# Substitutions in a helical minibinder against an Arc family protein

The binder covers a long helical surface on an Arc family DNA-binding protein from *Rhizobium meliloti*, where leucines, alanines and tyrosines lie among polar and charged side chains. The starting design was a 78-residue minibinder that laid two helices along this surface.

Target sequence: MTERVQFKLMIPSDLKEALESAAHENRRSLSAEIIHRLSASIEADTAEKKEVDAAPLKDLDDAAESLSSINAKYEALLADAQAIHRAYTATMKKLLKDDKTS

Starting binder sequence: SKKKAIKRLKKLEQKGLKNVELIIKSPKKTLKKYKKRLRKSKDSGKKKKLIKEIERNQRILDEHLEVSELMKEDLAAN

The predicted pose of the binder on its target:
């Protein structure tokens, strides 16, 4: 049995009007509409957390392994880009310096 | 001939820069996804392995950004 307690807060009048309209559409009181929306928000947060935390051990290990595979590909591509840039810089230096030795 | 060699080098560098820019986009999306999953998990034992890979991904992204800046500067100078 859930005990109900009183709680006072000030909300923008536009928000109150929107909640009153939603409560009317859902055929319940303003208080019930607010409680429903707050409970649903908390349940959605809990369900999302449960999904991540309750995920099989393989899901977290699978995520790490998947990211490890992606990282290996990026490291290879980084090495290629660095090699291209080093070759560009070294060759450009050589070509520009030929004017000095002549 | 030297003018042609410089033109070919610039083309190669531009292609390399384009590839780096594509690589930068993919890790940004991936990193956001895995960081969100990490924030919501409380299993510290399994988090360690994923944290290491996220940190590795961040270092790779930082290195690609640095290379892309160097490539842009060199292309603009020439």
């Amino acid at each position: 049995m859930t005990e109900r307690v009183q709680f006072k807060l000030m909300i923008p009048s536009d928000l109150k009007e929107a909640l009153e309209s939603a409560a009317h559409e859902n055929r319940r009181s303003l208080s019930a509409e607010i409680i429903h929306r707050l409970s649903a928000s908390i349940e959605a947060d809990t369900a999302e957390k449960k999904e991540v935390d309750a995920a099989p051990l393989k899901d977290l290990d699978d995520a790490a392994e998947s990211l490890s595979s992606i990282n290996a590909k990026y490291e290879a591509l980084l090495a290629d880009a660095q090699a291209i840039h080093r070759a560009y810089t070294a060759t450009m230096k050589k070509l520009l310096k030929d004017d000095k030795t002549s | 001939s030297k003018k042609k060699a410089i033109k070919r080098l610039k083309k190669l560098e531009q292609k390399g820069l384009k590839n780096v820019e594509l690589i930068i986009k993919s890790p940004k999306k991936t990193l956001k996804k895995y960081k969100k999953r990490l924030r919501k998990s409380k299993d510290s034992g399994k988090k360690k392995k994923l944290i290491k890979e996220i940190e590795r991904n961040q270092r790779i992204l930082d290195e690609h950004l640095e290379v892309s800046e160097l490539m842009k500067e060199d292309l603009a100078a020439n």

All structures and outcomes here were computed, and none was tested by experiment.

## Trial 1: L12G

L12G left the modelled interface about as good as that of the starting design, which remained the running best. In the binder's first helix, L12 had rested against target I84, which glycine hardly reached. That contact appeared dispensable.

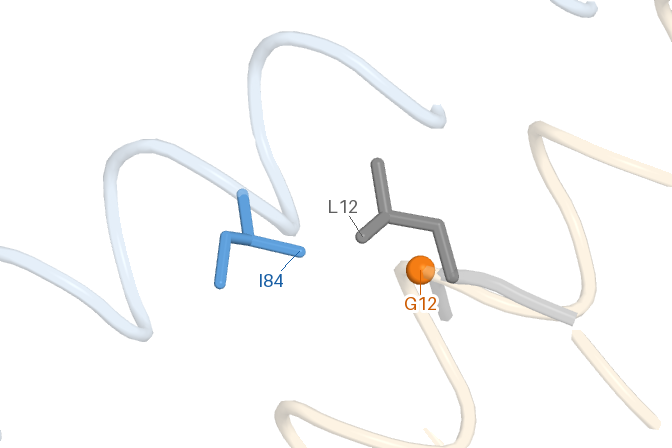
L12G beside target I84, with the old side chain in gray, the new residue in orange and the target's residues in blue. Each close-up shows one of several predicted models, with close polar atoms joined by dashes; the description keeps to bonds found in a majority of the models.

## Trial 2: D74Y

With D74Y, the modelled interface deteriorated. In the binder's second helix, D74 had hydrogen-bonded to target H85 and lain against H85 and Y88. The variant could not be placed reliably, so crowding by the large aromatic ring is only a possible explanation.

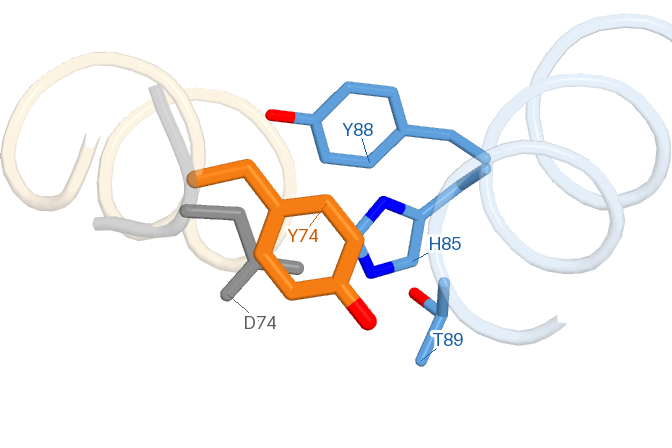
D74Y laid onto the earlier design's pose, with target H85, Y88 and T89.

## Trial 3: L9A and H64N

Together, L9A and H64N made little difference to the prediction. At binder position 9, alanine kept the contact with target Y88 but lost T91. Binder H64 had lain against target Y74 and L78, whereas asparagine only grazed L78. Both sites seemed to tolerate smaller residues.

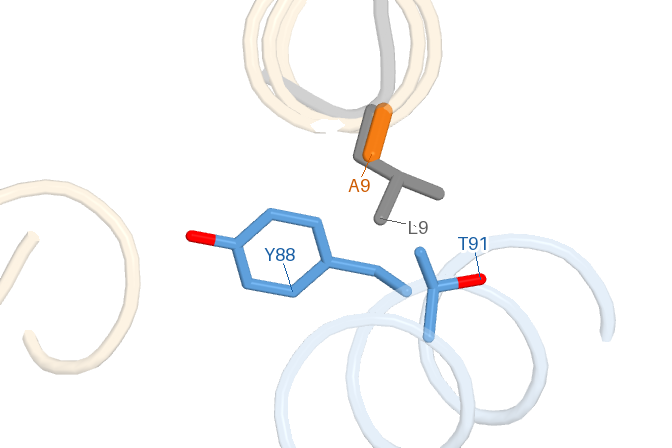
L9A with target Y88 and T91, the old binder overlaid on the new pose.

## Trial 4: R56A

The calculation was indifferent to R56A. Binder R56, in the second helix, had formed a hydrogen bond to target S68 and a salt bridge to E75, and had leaned on N71. Alanine merely brushed N71. The polar links may have contributed little, as often happens where water competes for them.

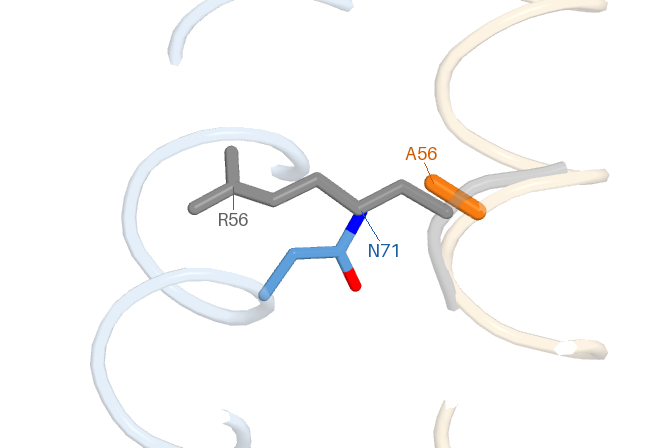
R56A with target N71, the old binder overlaid on the new pose.

## Trial 5: D43E and L70Y

D43E with L70Y was expected to bind about as well as the running best. In the binder's loop, the longer glutamate reached target L60. In its second helix, tyrosine largely lost the contact that leucine had made with target H85. The two effects may have been small or may have cancelled.

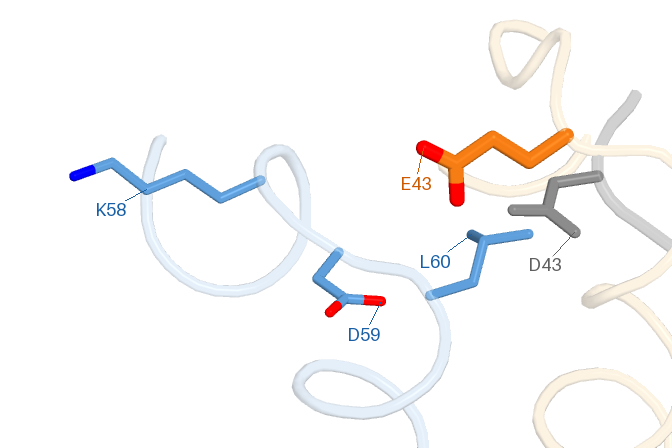
D43E with target K58, D59 and L60, the old binder overlaid on the new pose.

## Trial 6: S44K

S44K was neither favored nor disfavored. At the beginning of the binder's second helix, neither serine nor lysine made lasting contact with the target, so the added charge had no evident partner.

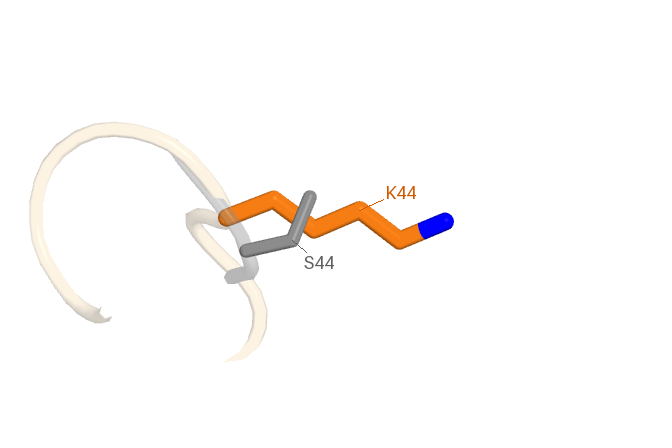
S44K, the old binder overlaid on the new pose, with no target residue near enough to draw.

## Trial 7: I23T

After I23T, predicted interface quality held level. Binder I23, in the first helix, had touched target Y74 and L77. The smaller, more polar threonine retained only Y74, suggesting that the L77 contact was not essential.

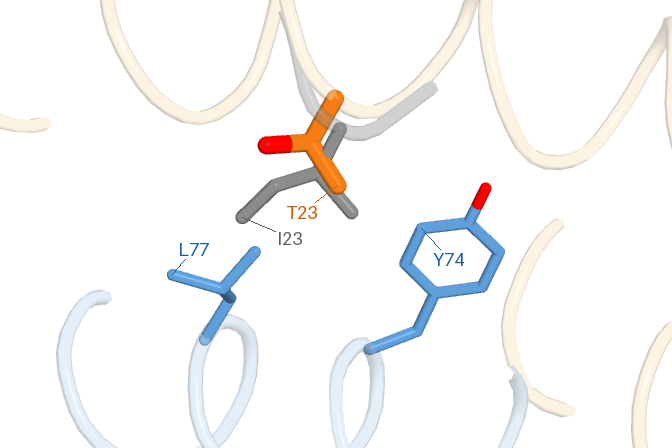
I23T with target Y74 and L77, the old binder overlaid on the new pose.

## Trial 8: L50T and H64R

The variant carrying L50T and H64R was expected to be a far weaker binder. In the second helix, binder L50 had covered target A63 and A64, and binder H64 had met target Y74 and L78. No dependable pose emerged. Threonine may have covered the alanine patch poorly, or the long, charged arginine may have suited its hydrophobic neighbors badly, but neither was tested alone.

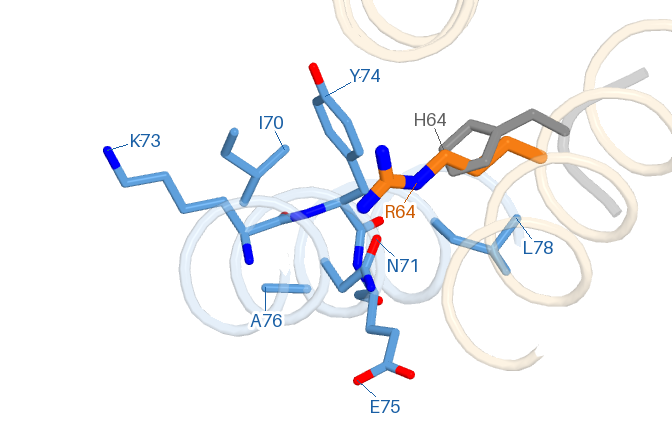
H64R laid onto the earlier design's pose, with target residues including Y74, E75 and L78.

## Trial 9: N57L

N57L improved the modelled interface, and the variant replaced the starting design as the running best. Binder N57, in the second helix, had touched target L67 and hydrogen-bonded to N71. Leucine instead settled against target Y74.

Contacts around that ring also shifted: binder S26 gained packing and T30 a hydrogen bond, while I23 and H64 lost their contacts with it. Nonpolar contact with the tyrosine plausibly outweighed the lost hydrogen bond.

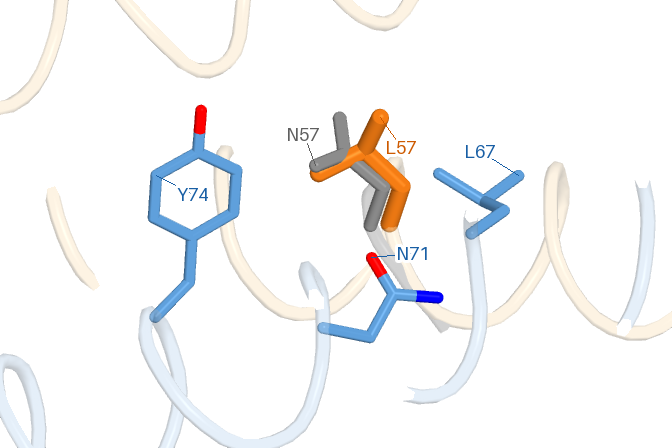
N57L with target L67, N71 and Y74, the old binder overlaid on the new pose.

## Trial 10: K29R and D74A

The calculation favored K29R with D74A, and both were carried forward alongside N57L. Binder position 29, in the first helix, had no stable target contact before or after. Binder A74 stayed against target Y88 but gave up aspartate's hydrogen bonds to H85 and, in this background, T89.

A small neutral residue may have avoided both the cost of burying a charge and the bulk of tyrosine. The gain cannot, however, be assigned to either substitution alone.

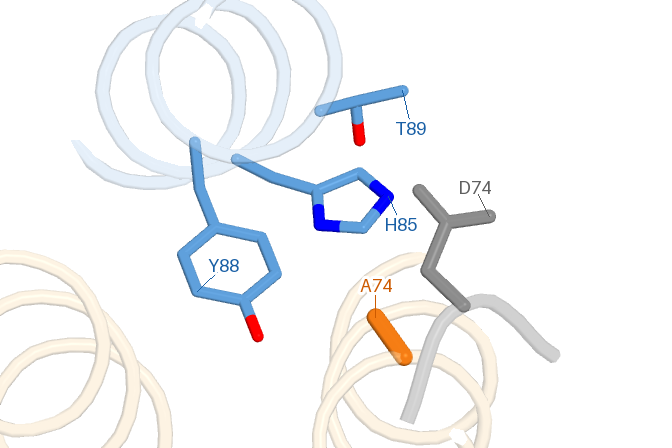
D74A with target H85, Y88 and T89.

## Trial 11: T30V and H64S

T30V and H64S brought no appreciable change relative to the new running best. Valine at binder position 30 lacked the hydroxyl that had bonded to target Y74, and met target E48 and V52 instead. Binder S64 scarcely reached target L78. The new packing may have offset these losses.

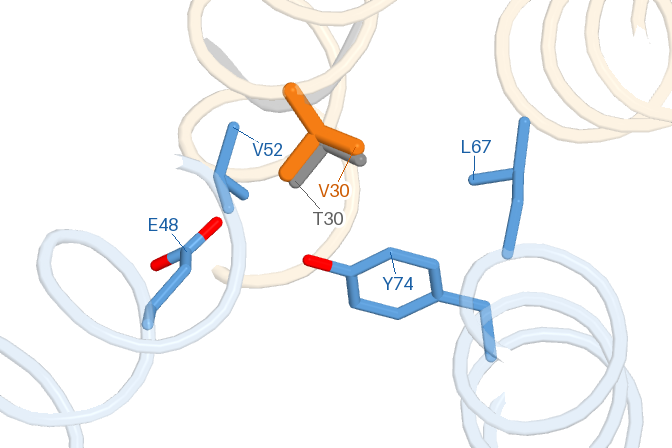
T30V with target E48, V52, L67 and Y74, the old binder overlaid on the new pose.

## Trial 12: K4E and I51T

Predicted binding stayed much the same with K4E and I51T. One reversed a charge in the binder's first helix and the other added polarity to its second, but neither position engaged the target steadily in either form.

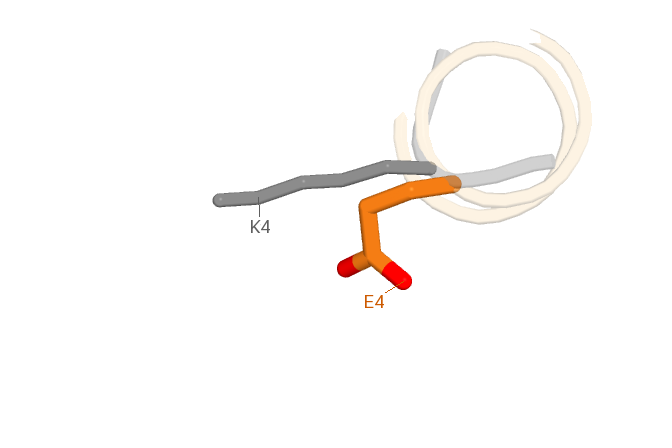
K4E, the old binder overlaid on the new pose, with no target residue near enough to draw.

## Trial 13: L9A

Tried alone, L9A left the design roughly level with the running best. Binder L9 had spanned target Y88, T91 and M92, while alanine kept only Y88. New contacts from binder I6 to target L95 and binder K10 to target Y88 may have compensated.

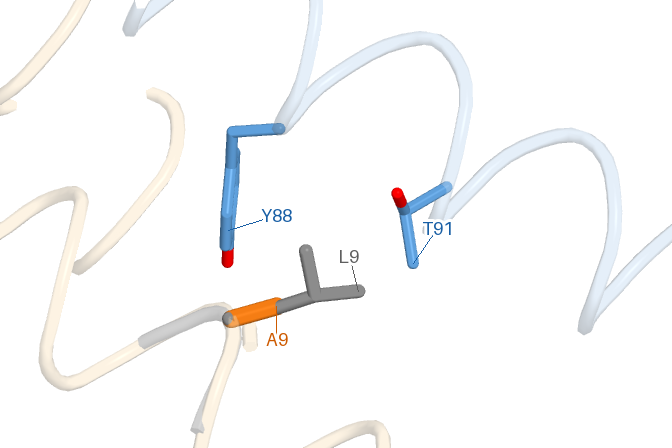
L9A with target Y88 and T91, the old binder overlaid on the new pose.

## Trial 14: E53P

E53P had little effect on expected binding. In the binder's second helix, proline preserved the contact with target L67 and a backbone hydrogen bond to N71, but lost glutamate's contact with S68 and its side-chain bond to N71. Proline usually strains a helix, and the contacts do not explain why it was tolerated.

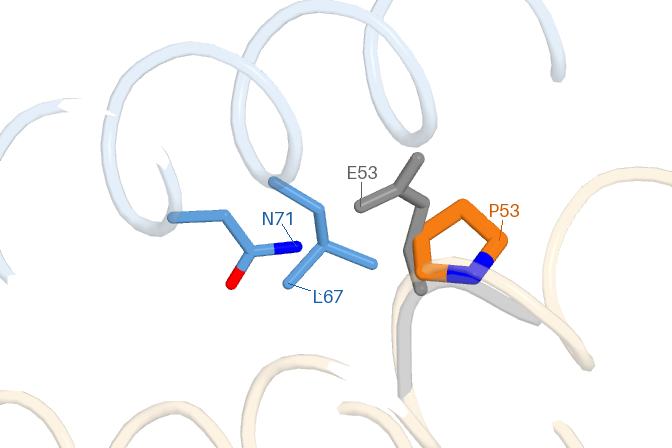
E53P with target L67 and N71, the old binder overlaid on the new pose.

## Trial 15: K2H

With K2H, the modelled interface neither improved nor deteriorated. Near the binder's amino terminus, histidine still touched target L95 but replaced lysine's salt bridge to target D99 with simple packing. This peripheral charge pair seemed to matter little.

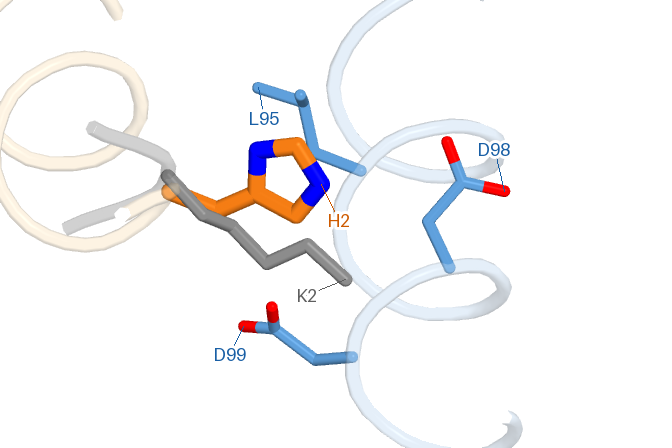
K2H with target L95, D98 and D99, the old binder overlaid on the new pose.

## Trial 16: P27I

P27I was expected to give a stronger binder and was kept. In the binder's first helix, both proline and isoleucine lay against target Y74, so the contacts alone do not explain the gain. Isoleucine may have covered the ring more fully, or steadied the helix by restoring a backbone hydrogen-bond donor.

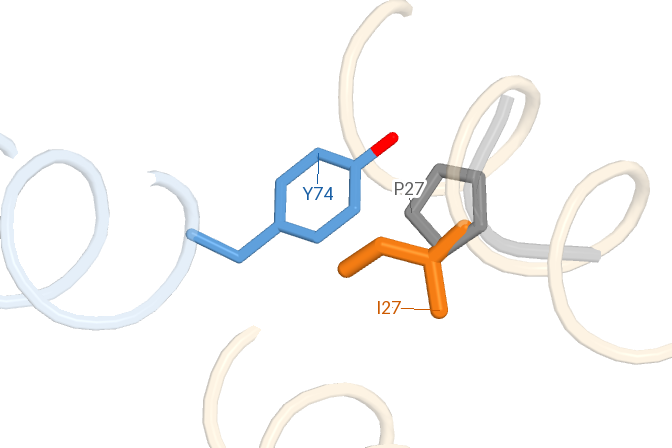
P27I with target Y74, the old binder overlaid on the new pose.

## The design with P27I, K29R, N57L and D74A

The best design overall carried these four substitutions. Its interface was modelled with confidence, and it was expected to be a far stronger binder than the starting design.

Final binder sequence: SKKKAIKRLKKLEQKGLKNVELIIKSIKRTLKKYKKRLRKSKDSGKKKKLIKEIERLQRILDEHLEVSELMKEALAAN

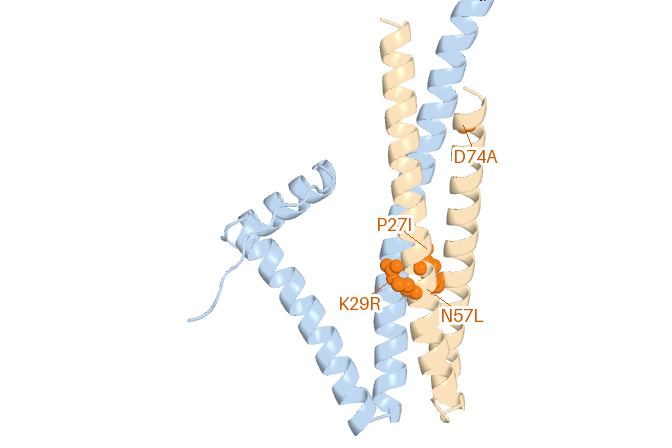
The final complex, with the target in pale blue, the binder in pale orange and the side chains that differ from the start as orange spheres.

## What the predictions favor against this target

The predictions favor aliphatic side chains against target Y74: leucine at binder position 57 and isoleucine at 27 each helped as a single substitution. At binder position 74, beside target H85 and Y88, they point toward a small residue and away from tyrosine, although alanine was tested only with K29R.

The rest of the modelled interface includes binder Y34 and L50 over target A63, binder I60 against target N71 and Y74, and binder I6 against target M92 and L95. None of these was varied alone, so keeping their large, mostly hydrophobic side chains is the cautious choice. Binder position 64 accepted smaller polar residues in paired substitutions, but H64R combined with L50T was strongly disfavored and is best avoided.

The salt bridges from binder positions 2 and 56 were individually dispensable, and trials that changed only positions away from the target brought no predicted gain.